The target is electron transfer flavoprotein regulatory factor 1 from the duck family, Anatidae; the stretch used here may be one domain of the protein. Its sequence is: GRMASSLRGEVLNLYKNLLYLGREYPKGADYFRSRLKAAFLKNKDVKDPEKIKQLIARGEFVIKELEALYFLRKYRAMKQRYYDDKE

The binder is a 92-residue minibinder. Its starting sequence, the first reference, is: MDREKVLKYVDDMEEIIDKAEKSSDEEPYVEQLAQLLAELAIDLTELDEPDEDVKEALSLKRQIYRKLYEPLDERVRAEIRALLERIREIAQ

Predicted complex (target, then binder):
Amino acid sequence: GRMASSLRGEVLNLYKNLLYLGREYPKGADYFRSRLKAAFLKNKDVKDPEKIKQLIARGEFVIKELEALYFLRKYRAMKQRYYDDKE
Amino acid sequence: MDREKVLKYVDDMEEIIDKAEKSSDEEPYVEQLAQLLAELAIDLTELDEPDEDVKEALSLKRQIYRKLYEPLDERVRAEIRALLERIREIAQ
Repeated sequence: GRMASSLRGEVLNLYKNLLYLGREYPKGADYFRSRLKAAFLKNKDVKDPEKIKQLIARGEFVIKELEALYFLRKYRAMKQRYYDDKE
Repeated sequence: MDREKVLKYVDDMEEIIDKAEKSSDEEPYVEQLAQLLAELAIDLTELDEPDEDVKEALSLKRQIYRKLYEPLDERVRAEIRALLERIREIAQ
């Protein structure tokens, strides 16, 4: 289709990024991967470019949520090392 | 919005806050809260376009998330509980 090849590349990159970030997901990598696969299969036949862009945006939101989770984890760990003597 | 799931997230986070209040080490509970907030946000955006209730719940979740950068003292716990109650009201 007219936009399918460029959006296809974006979808593939999104999937790869989500798989990578999901490896440390709190409920486990297998849990996250299963949900990710189901979400992509549910939407595999979507062809409307506007809907595809919306789905990409939702995936990018998930990426940001995972990055925020991991950033807070690092922040609290670093803060505890510098400001809290555990003995 | 899956109301039962959202209400369960709220219940679980309130329980974690109660446990943190009784503990001398808040770090495991902050971690658990952050994990549940991320899961809630992901589940809220899963499958369908967000409506106004979902957008409001996500805004409240972001406010709770920001408070996890502060020590989880009595004031911060009370503020988080108030935000959780607002999410509960949306989901009911």

The site is mostly helical. Target residues Phe61, Val62, Leu66, Leu69, Phe71 and Leu72 offer greasy surface, while target Arg35, Arg58, Arg73 and Arg76 bring positive charge. A loop containing target Tyr25, Pro26 and Lys27 forms one edge. Binder helix 2 lies across much of this site: its Glu26, Glu27 and Glu31 pair with target arginines, Glu39 with target Lys27, and Asp43 with target Arg35. Binder helix 3 adds Tyr65, Leu68 and Tyr69 against target Ala68, Leu72 and their neighbors. All structures and binding outcomes here are computed estimates, and only experiments could confirm them. Each mutant is compared with the reference, the best design so far.

Quick question: do E27Q and D43E, both in binder helix 2, make the binder bind the target better in the prediction?

Result: No, predicted binding gets worse, and the reference stays. Glu27 forms a salt bridge, a pairing of opposite charges, with target Arg76; Gln27 keeps a hydrogen bond and packing there. Asp43 pairs with target Arg35, but the longer Glu43 holds no steady contact. Binder Glu31 also loses its salt bridge with target Arg73. Weaker charge pairing may explain the drop, though the two mutations are not separated.

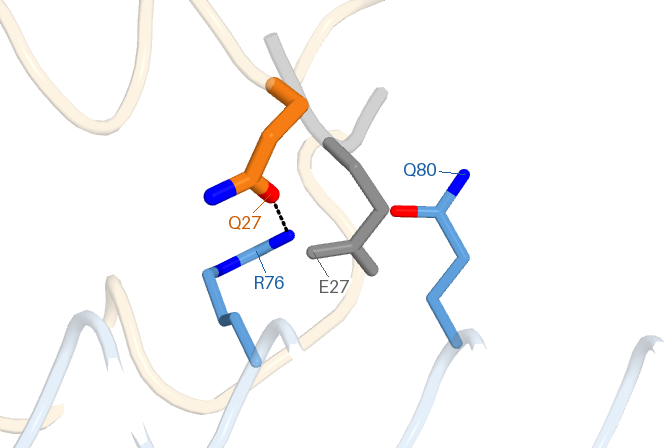
Close-up of E27Q with target Arg76 and Gln80, showing the old side chain in gray, the new one in orange and the target residues in blue. Each close-up shows one of several predicted models, with close polar atoms joined by dashes; some don't hold up in repeat predictions, and the text doesn't count them.

Should Y65F, in binder helix 3, go into the affinity-maturation round on the strength of its prediction?

Result: Yes; it seems to boost predicted binding, and the mutant becomes the reference. The Tyr65 side chain hydrogen-bonds to the backbone of target Ala68 and packs against target Ala68 and Leu72. Phe65 gives up that hydrogen bond, keeps the packing and adds target Leu69. A likely reason is that a ring without a hydroxyl suits this nonpolar patch.

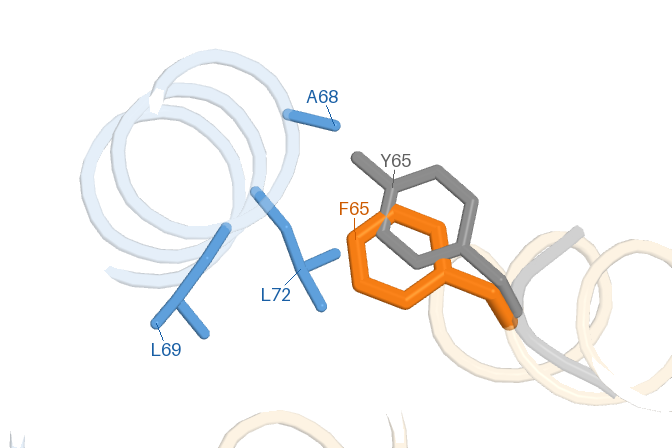
Close-up of Y65F with target Ala68, Leu69 and Leu72.

Label the A38T variant, changed in the middle of binder helix 2, as a predicted gain, loss or neutral with respect to binding.

Result: Gain, as predicted; Thr38 is carried forward. Ala38 packs against target Leu69, and the larger Thr38 reaches target Glu65 as well. Elsewhere, binder Ile42 picks up target Tyr25 and binder Leu58 picks up target Phe61, while binder Glu39 loses its salt bridge with target Lys27. The modest extra size probably helps fill this spot.

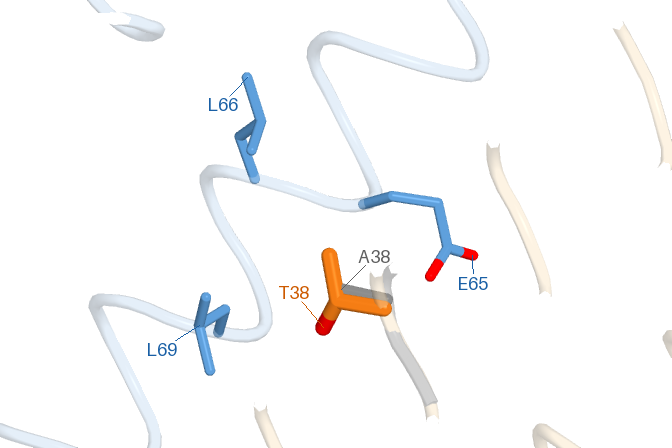
Close-up of A38T with target Glu65, Leu66 and Leu69.

Evaluate the predicted effect of T38E and E70W, made together, on the affinity of the binder for the target.

Result: Predicted affinity decreases, so the reference keeps Thr38 and Glu70. Glu38 still packs against target Glu65 and Leu69, but now sets a negative charge close to negative Glu65. Trp70, in a binder loop, keeps the backbone hydrogen bond to target Arg76 that Glu70 makes. Repulsion at position 38 is a plausible cause, but the pair leaves the share of each mutation open.

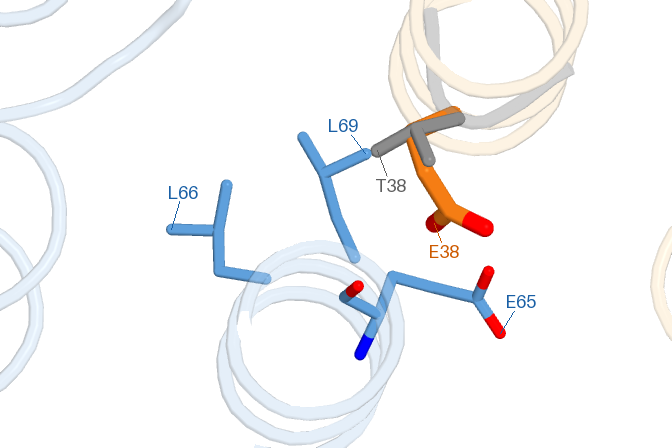
Close-up of T38E with target Glu65, Leu66 and Leu69.

Classify the T45V variant, near the end of binder helix 2, as predicted to be affinity-enhancing, affinity-reducing or neutral toward the target.

Result: Neutral, by prediction, and the reference is unchanged. Thr45 packs against target Phe61. Val45 keeps that contact, adds packing on target Arg58 and gains a hydrogen bond from its backbone to Arg58. The contacts alone do not show why these additions bring no predicted benefit.

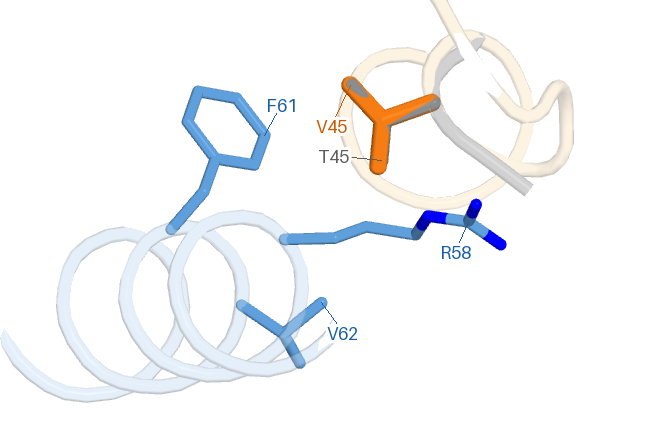
Close-up of T45V with target Arg58, Phe61 and Val62.

Is the variant with V30E in binder helix 2 and E49V in a binder loop predicted to bind the target more tightly than the running best does?

Result: No, just as tightly in the prediction; the reference stays. Val30 packs against target Arg76, and Glu30 adds a salt bridge to it. Yet binder Glu26 and Glu27 both lose their salt bridges with the same arginine, so the new charge may only replace existing ones. Position 49 hardly meets the target either way. Binder Asp48 gains a salt bridge with target Lys42 and a backbone hydrogen bond to target Arg58, and binder Ala34 gains packing on target Leu72, where binder Leu68 loses it.

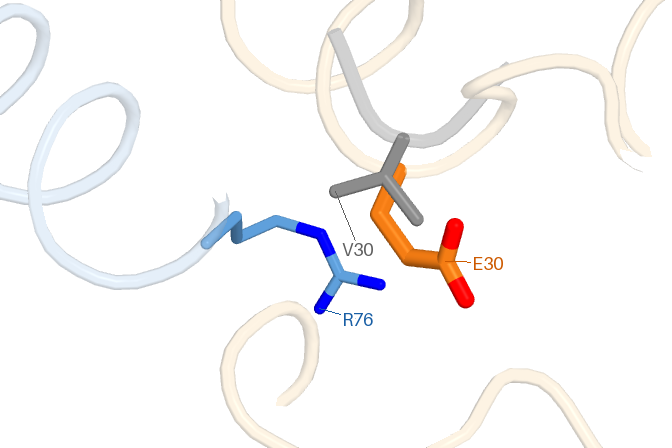
Close-up of V30E with target Arg76.

Quick question: does V30I, at that same helix 2 position, make the binder bind the target better in the prediction?

Result: No, predicted binding stays about the same, and Val30 remains in the reference. Val30 and Ile30 both pack against target Arg76. The slightly larger nonpolar side chain brings no new contact, which fits the flat outcome.

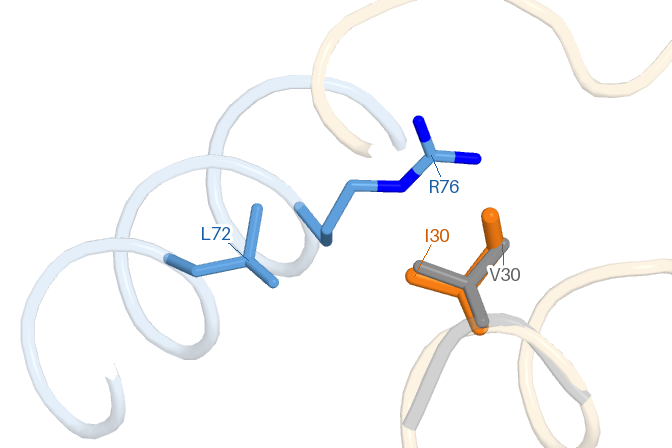
Close-up of V30I with target Leu72 and Arg76.

Should E70K, in the binder loop after helix 3, go into the affinity-maturation round, judging by the prediction?

Result: Optional; predicted binding seems unaffected, and the reference keeps Glu70. Both residues make a hydrogen bond to target Arg76 through the backbone. Because the side chain is not part of that contact, even reversing its charge probably matters little.

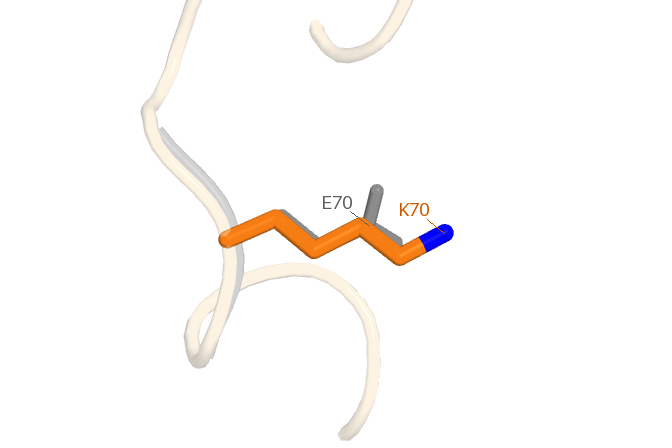
Close-up of E70K, with no target residue close enough to be drawn.

Label the variant with Q35Y in binder helix 2 and E49D in the loop beyond it as a predicted gain, loss or neutral with respect to binding.

Result: Neutral, as predicted; the reference does not change. Gln35 packs against target Pro26, while the larger Tyr35 covers target Tyr25, Pro26 and Lys27. Binder Glu39 gains a hydrogen bond to target Tyr25 and a salt bridge with target Arg35, but loses packing on Lys27. Binder Glu31 loses packing on target Arg73, and binder Ile42 loses target Tyr25. Position 49 stays at the fringe, close only to target Gln54. Gains and losses may offset each other.

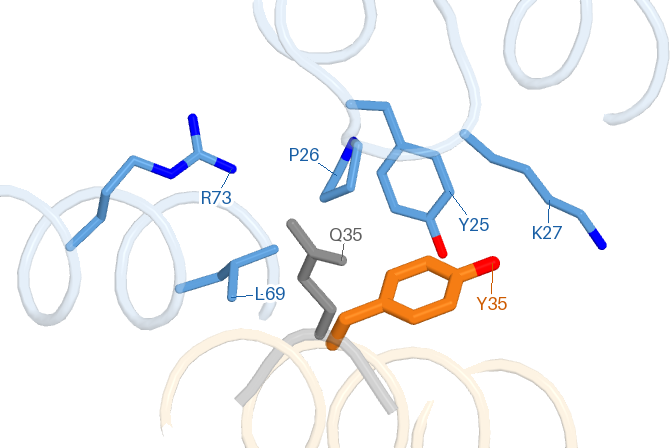
Close-up of Q35Y with target Tyr25, Pro26, Lys27, Leu69 and Arg73.

Evaluate the predicted effect of E26R, near the start of binder helix 2, on the affinity of the binder for the target.

Result: No discernible effect on predicted affinity, and Glu26 stays in the reference. Glu26 forms a salt bridge with target Arg76; Arg26, which carries the same charge as that residue, makes no steady contact. Binder Glu27 also pairs with Arg76, which may make up for the loss.

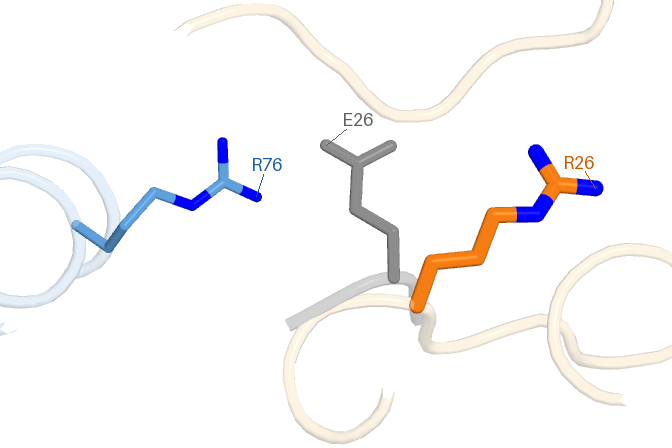
Close-up of E26R with target Arg76.

Classify the E70D variant, in the loop after binder helix 3, as predicted to be affinity-enhancing, affinity-reducing or neutral toward the target.

Result: Neutral, by prediction; Glu70 remains. Asp70 is shorter but keeps the negative charge, and its backbone makes the same hydrogen bond to target Arg76. An unchanged backbone contact is the likely reason for the unchanged outcome.

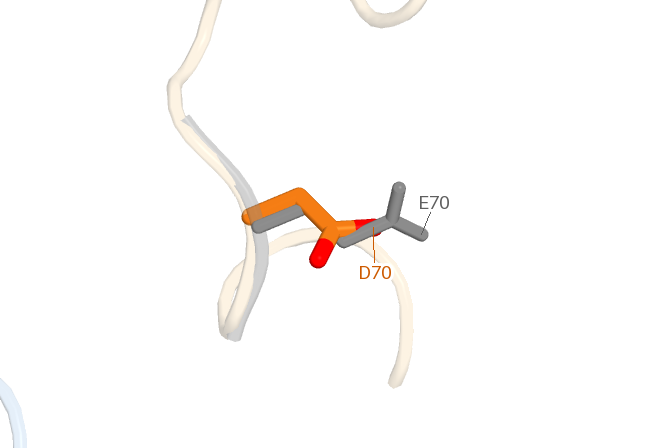
Close-up of E70D, with no target residue close enough to be drawn.

Is the variant with Q35T and I42M, both in binder helix 2, predicted to bind the target more tightly than the running best does?

Result: Yes, more tightly in the prediction, and both mutations enter the reference. Gln35 packs against target Pro26; Thr35 packs against target Tyr25 and Lys27 instead. Ile42 packs against target Tyr25, Val62 and Leu66, whereas Met42 meets target Arg35 and Val62 and adds a backbone hydrogen bond to target Arg58. Binder Glu39 now pairs with target Lys27 and hydrogen-bonds to target Tyr25 and Tyr31. On the debit side, binder Glu31 loses packing on target Arg73, Thr38 loses target Glu65, and Glu46 loses its salt bridge with target Arg35. The fuller set of polar contacts at Glu39 may help, but credit cannot be divided between the two mutations.

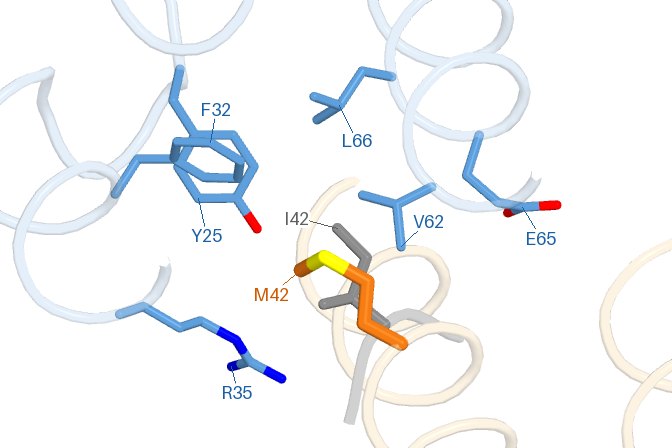
Close-up of I42M with target Tyr25, Phe32, Arg35, Val62, Glu65 and Leu66.

Quick question: does E39R, in binder helix 2, make the binder bind the target better in the prediction?

Result: No, predicted binding gets far worse, and the reference keeps Glu39. Glu39 pairs with target Lys27 and hydrogen-bonds to target Tyr25 and Tyr31. Arg39 keeps only slight contact with Tyr25 and Lys27. Binder Thr35 also loses Lys27 and Met42 loses target Arg35, while Glu31 gains packing on target Arg73. Putting a positive charge beside positive Lys27 is the likely problem.

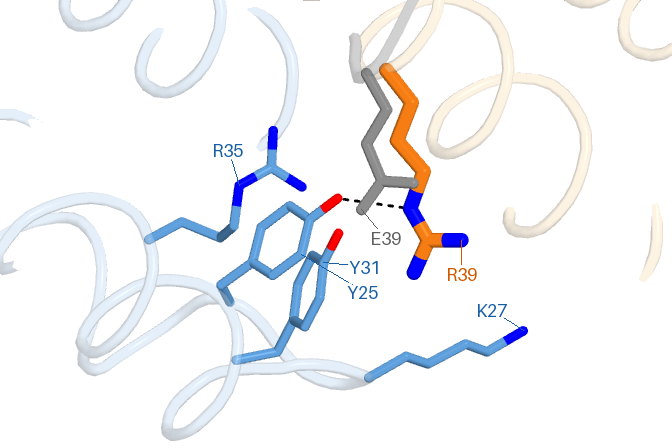
Close-up of E39R with target Tyr25, Lys27, Tyr31 and Arg35.

Should M42Y, one turn farther along binder helix 2, go into the affinity-maturation round on its predicted merits?

Result: Optional; predicted binding seems unaffected, so Met42 stays. Met42 packs against target Arg35 and Val62, with a backbone hydrogen bond to target Arg58. Tyr42 keeps that bond and Val62 but trades Arg35 for Arg58. Binder Thr45 gains a hydrogen bond to Arg58, while Thr38 loses target Leu69 and Ala41 loses target Glu65. This exchange of contacts may roughly balance.

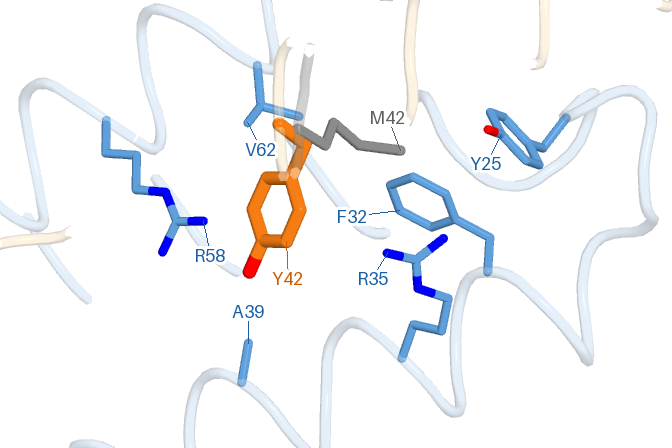
Close-up of M42Y with target Tyr25, Phe32, Arg35, Ala39, Arg58 and Val62.

Label the E70Q variant, in the binder's loop after helix 3, as a predicted gain, loss or neutral with respect to binding.

Result: Neutral, as predicted, and Glu70 is kept. Gln70 removes the negative charge, yet the backbone hydrogen bond to target Arg76 persists. The side chain's charge probably has little role here.

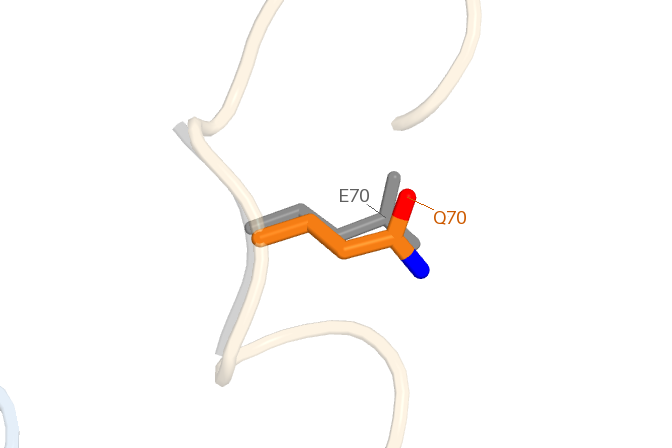
Close-up of E70Q, with no target residue close enough to be drawn.

Evaluate the predicted effect of A34V, in binder helix 2, on the affinity of the binder for the target.

Result: No discernible effect on predicted affinity; the reference keeps Ala34. Ala34 only grazes target Leu69 and Leu72, while the bulkier Val34 packs against both. Binder Thr35 gains target Pro26, and Glu39 gains a salt bridge with target Arg35 but loses packing on target Lys27. Why the added nonpolar contact brings no predicted gain is not clear from the contacts.

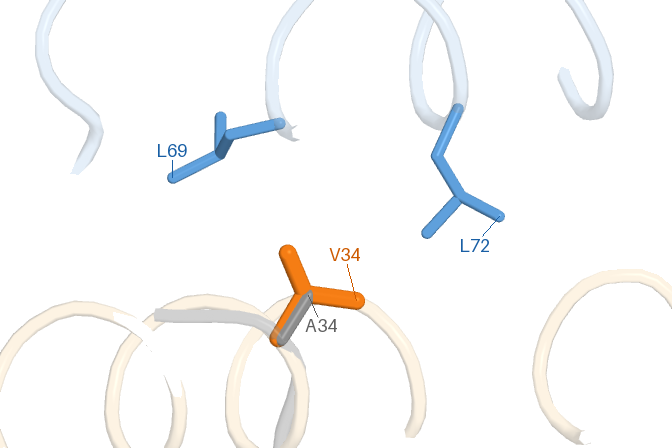
Close-up of A34V with target Leu69 and Leu72.

Classify the variant with E31R and E39K, both in binder helix 2, as predicted to be affinity-enhancing, affinity-reducing or neutral toward the target.

Result: Affinity-reducing, by a wide margin in the prediction, so both glutamates stay. Glu31 packs against target Pro26 and pairs with target Arg73; Arg31 still packs on Arg73 but cannot form that salt bridge. Glu39 gives up its bonds to target Tyr25, Lys27 and Tyr31, leaving Lys39 with a faint touch on Tyr25. Binder Thr35 loses Tyr25 and Lys27, and Met42 loses target Arg35, although Thr38 gains target Glu65. Two positive charges facing a positive surface probably hurt, but their shares are not separated.

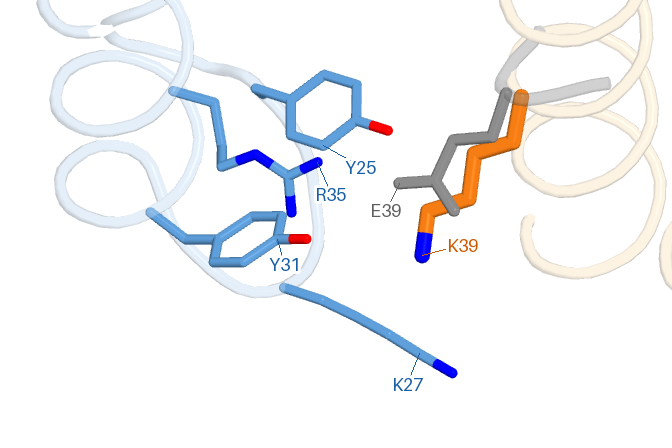
Close-up of E39K with target Tyr25, Lys27, Tyr31 and Arg35.

Is the F65L variant, changed in binder helix 3, predicted to bind the target more tightly than the running best does?

Result: No, just as tightly in the prediction, and Phe65 remains in the reference. Phe65 packs against target Ala68, Leu69 and Leu72; Leu65 makes only light contact with Ala68 and Leu72. Binder Glu39 also loses packing on target Lys27. Leu65 is still nonpolar, which may be enough for this greasy patch.

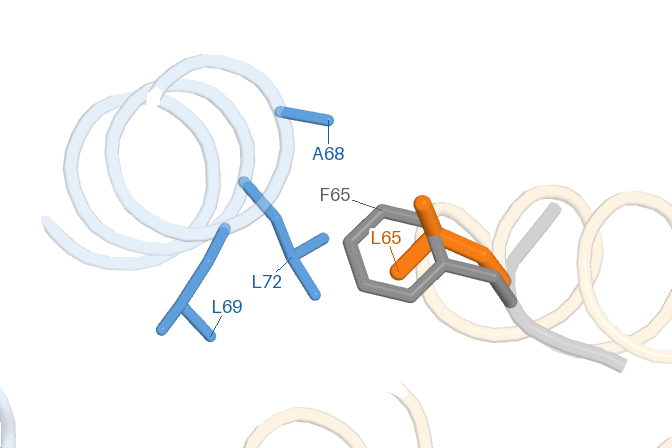
Close-up of F65L with target Ala68, Leu69 and Leu72.

Quick question: does E27K, near the start of binder helix 2, make the binder bind the target better in the prediction?

Result: No, predicted binding stays about the same, and the reference keeps Glu27. Glu27 pairs with target Arg76, whereas Lys27 of the binder packs against target Gln80 instead. The new contact, together with binder Glu26 still near Arg76, may compensate for the lost salt bridge.

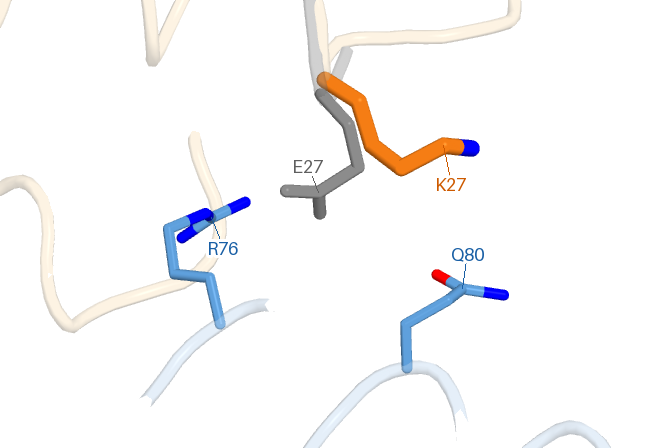
Close-up of E27K with target Arg76 and Gln80.

The overall best design carries Q35T, A38T, I42M and Y65F, and its predicted binding is far better than the starting design's. Its sequence is: MDREKVLKYVDDMEEIIDKAEKSSDEEPYVEQLATLLTELAMDLTELDEPDEDVKEALSLKRQIFRKLYEPLDERVRAEIRALLERIREIAQ

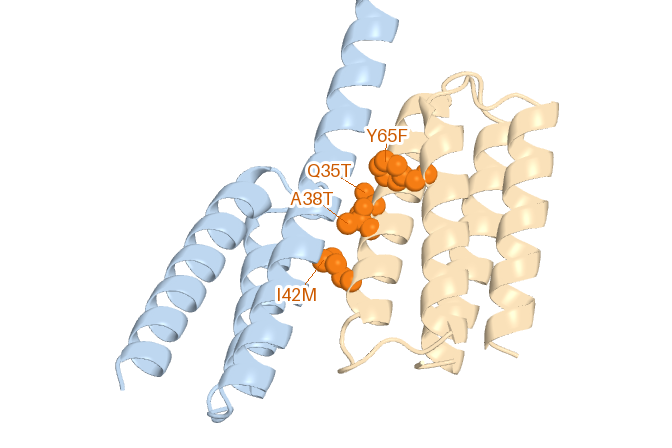
The whole final complex, with the target in pale blue, the binder in pale orange and the side chains that differ from the start as orange spheres.

What does this target want from a binder? The predictions most clearly favor an acid at binder position 39, where Glu39 meets target Lys27, Tyr25 and Tyr31; a positive side chain there is the thing to avoid. Acids at 31 and 43 also look sensible opposite target Arg73 and Arg35, though each was changed only alongside another mutation. Near target Arg76, single charge reversals at 26 or 27 are tolerated, so neither acid seems essential alone.

At position 65, a nonpolar side chain suits target Ala68, Leu69 and Leu72: Phe is favored over Tyr, and Leu does about as well as Phe. At 38, small Thr is favored over Ala, while Glu is suspect beside target Glu65. Thr35 and Met42 are favored as a pair, and Tyr can replace Met42 without a predicted cost. Position 70 works through its backbone, so Lys, Asp and Gln all serve there. More contact is not enough by itself: larger side chains at 30 and 34 bring no predicted gain.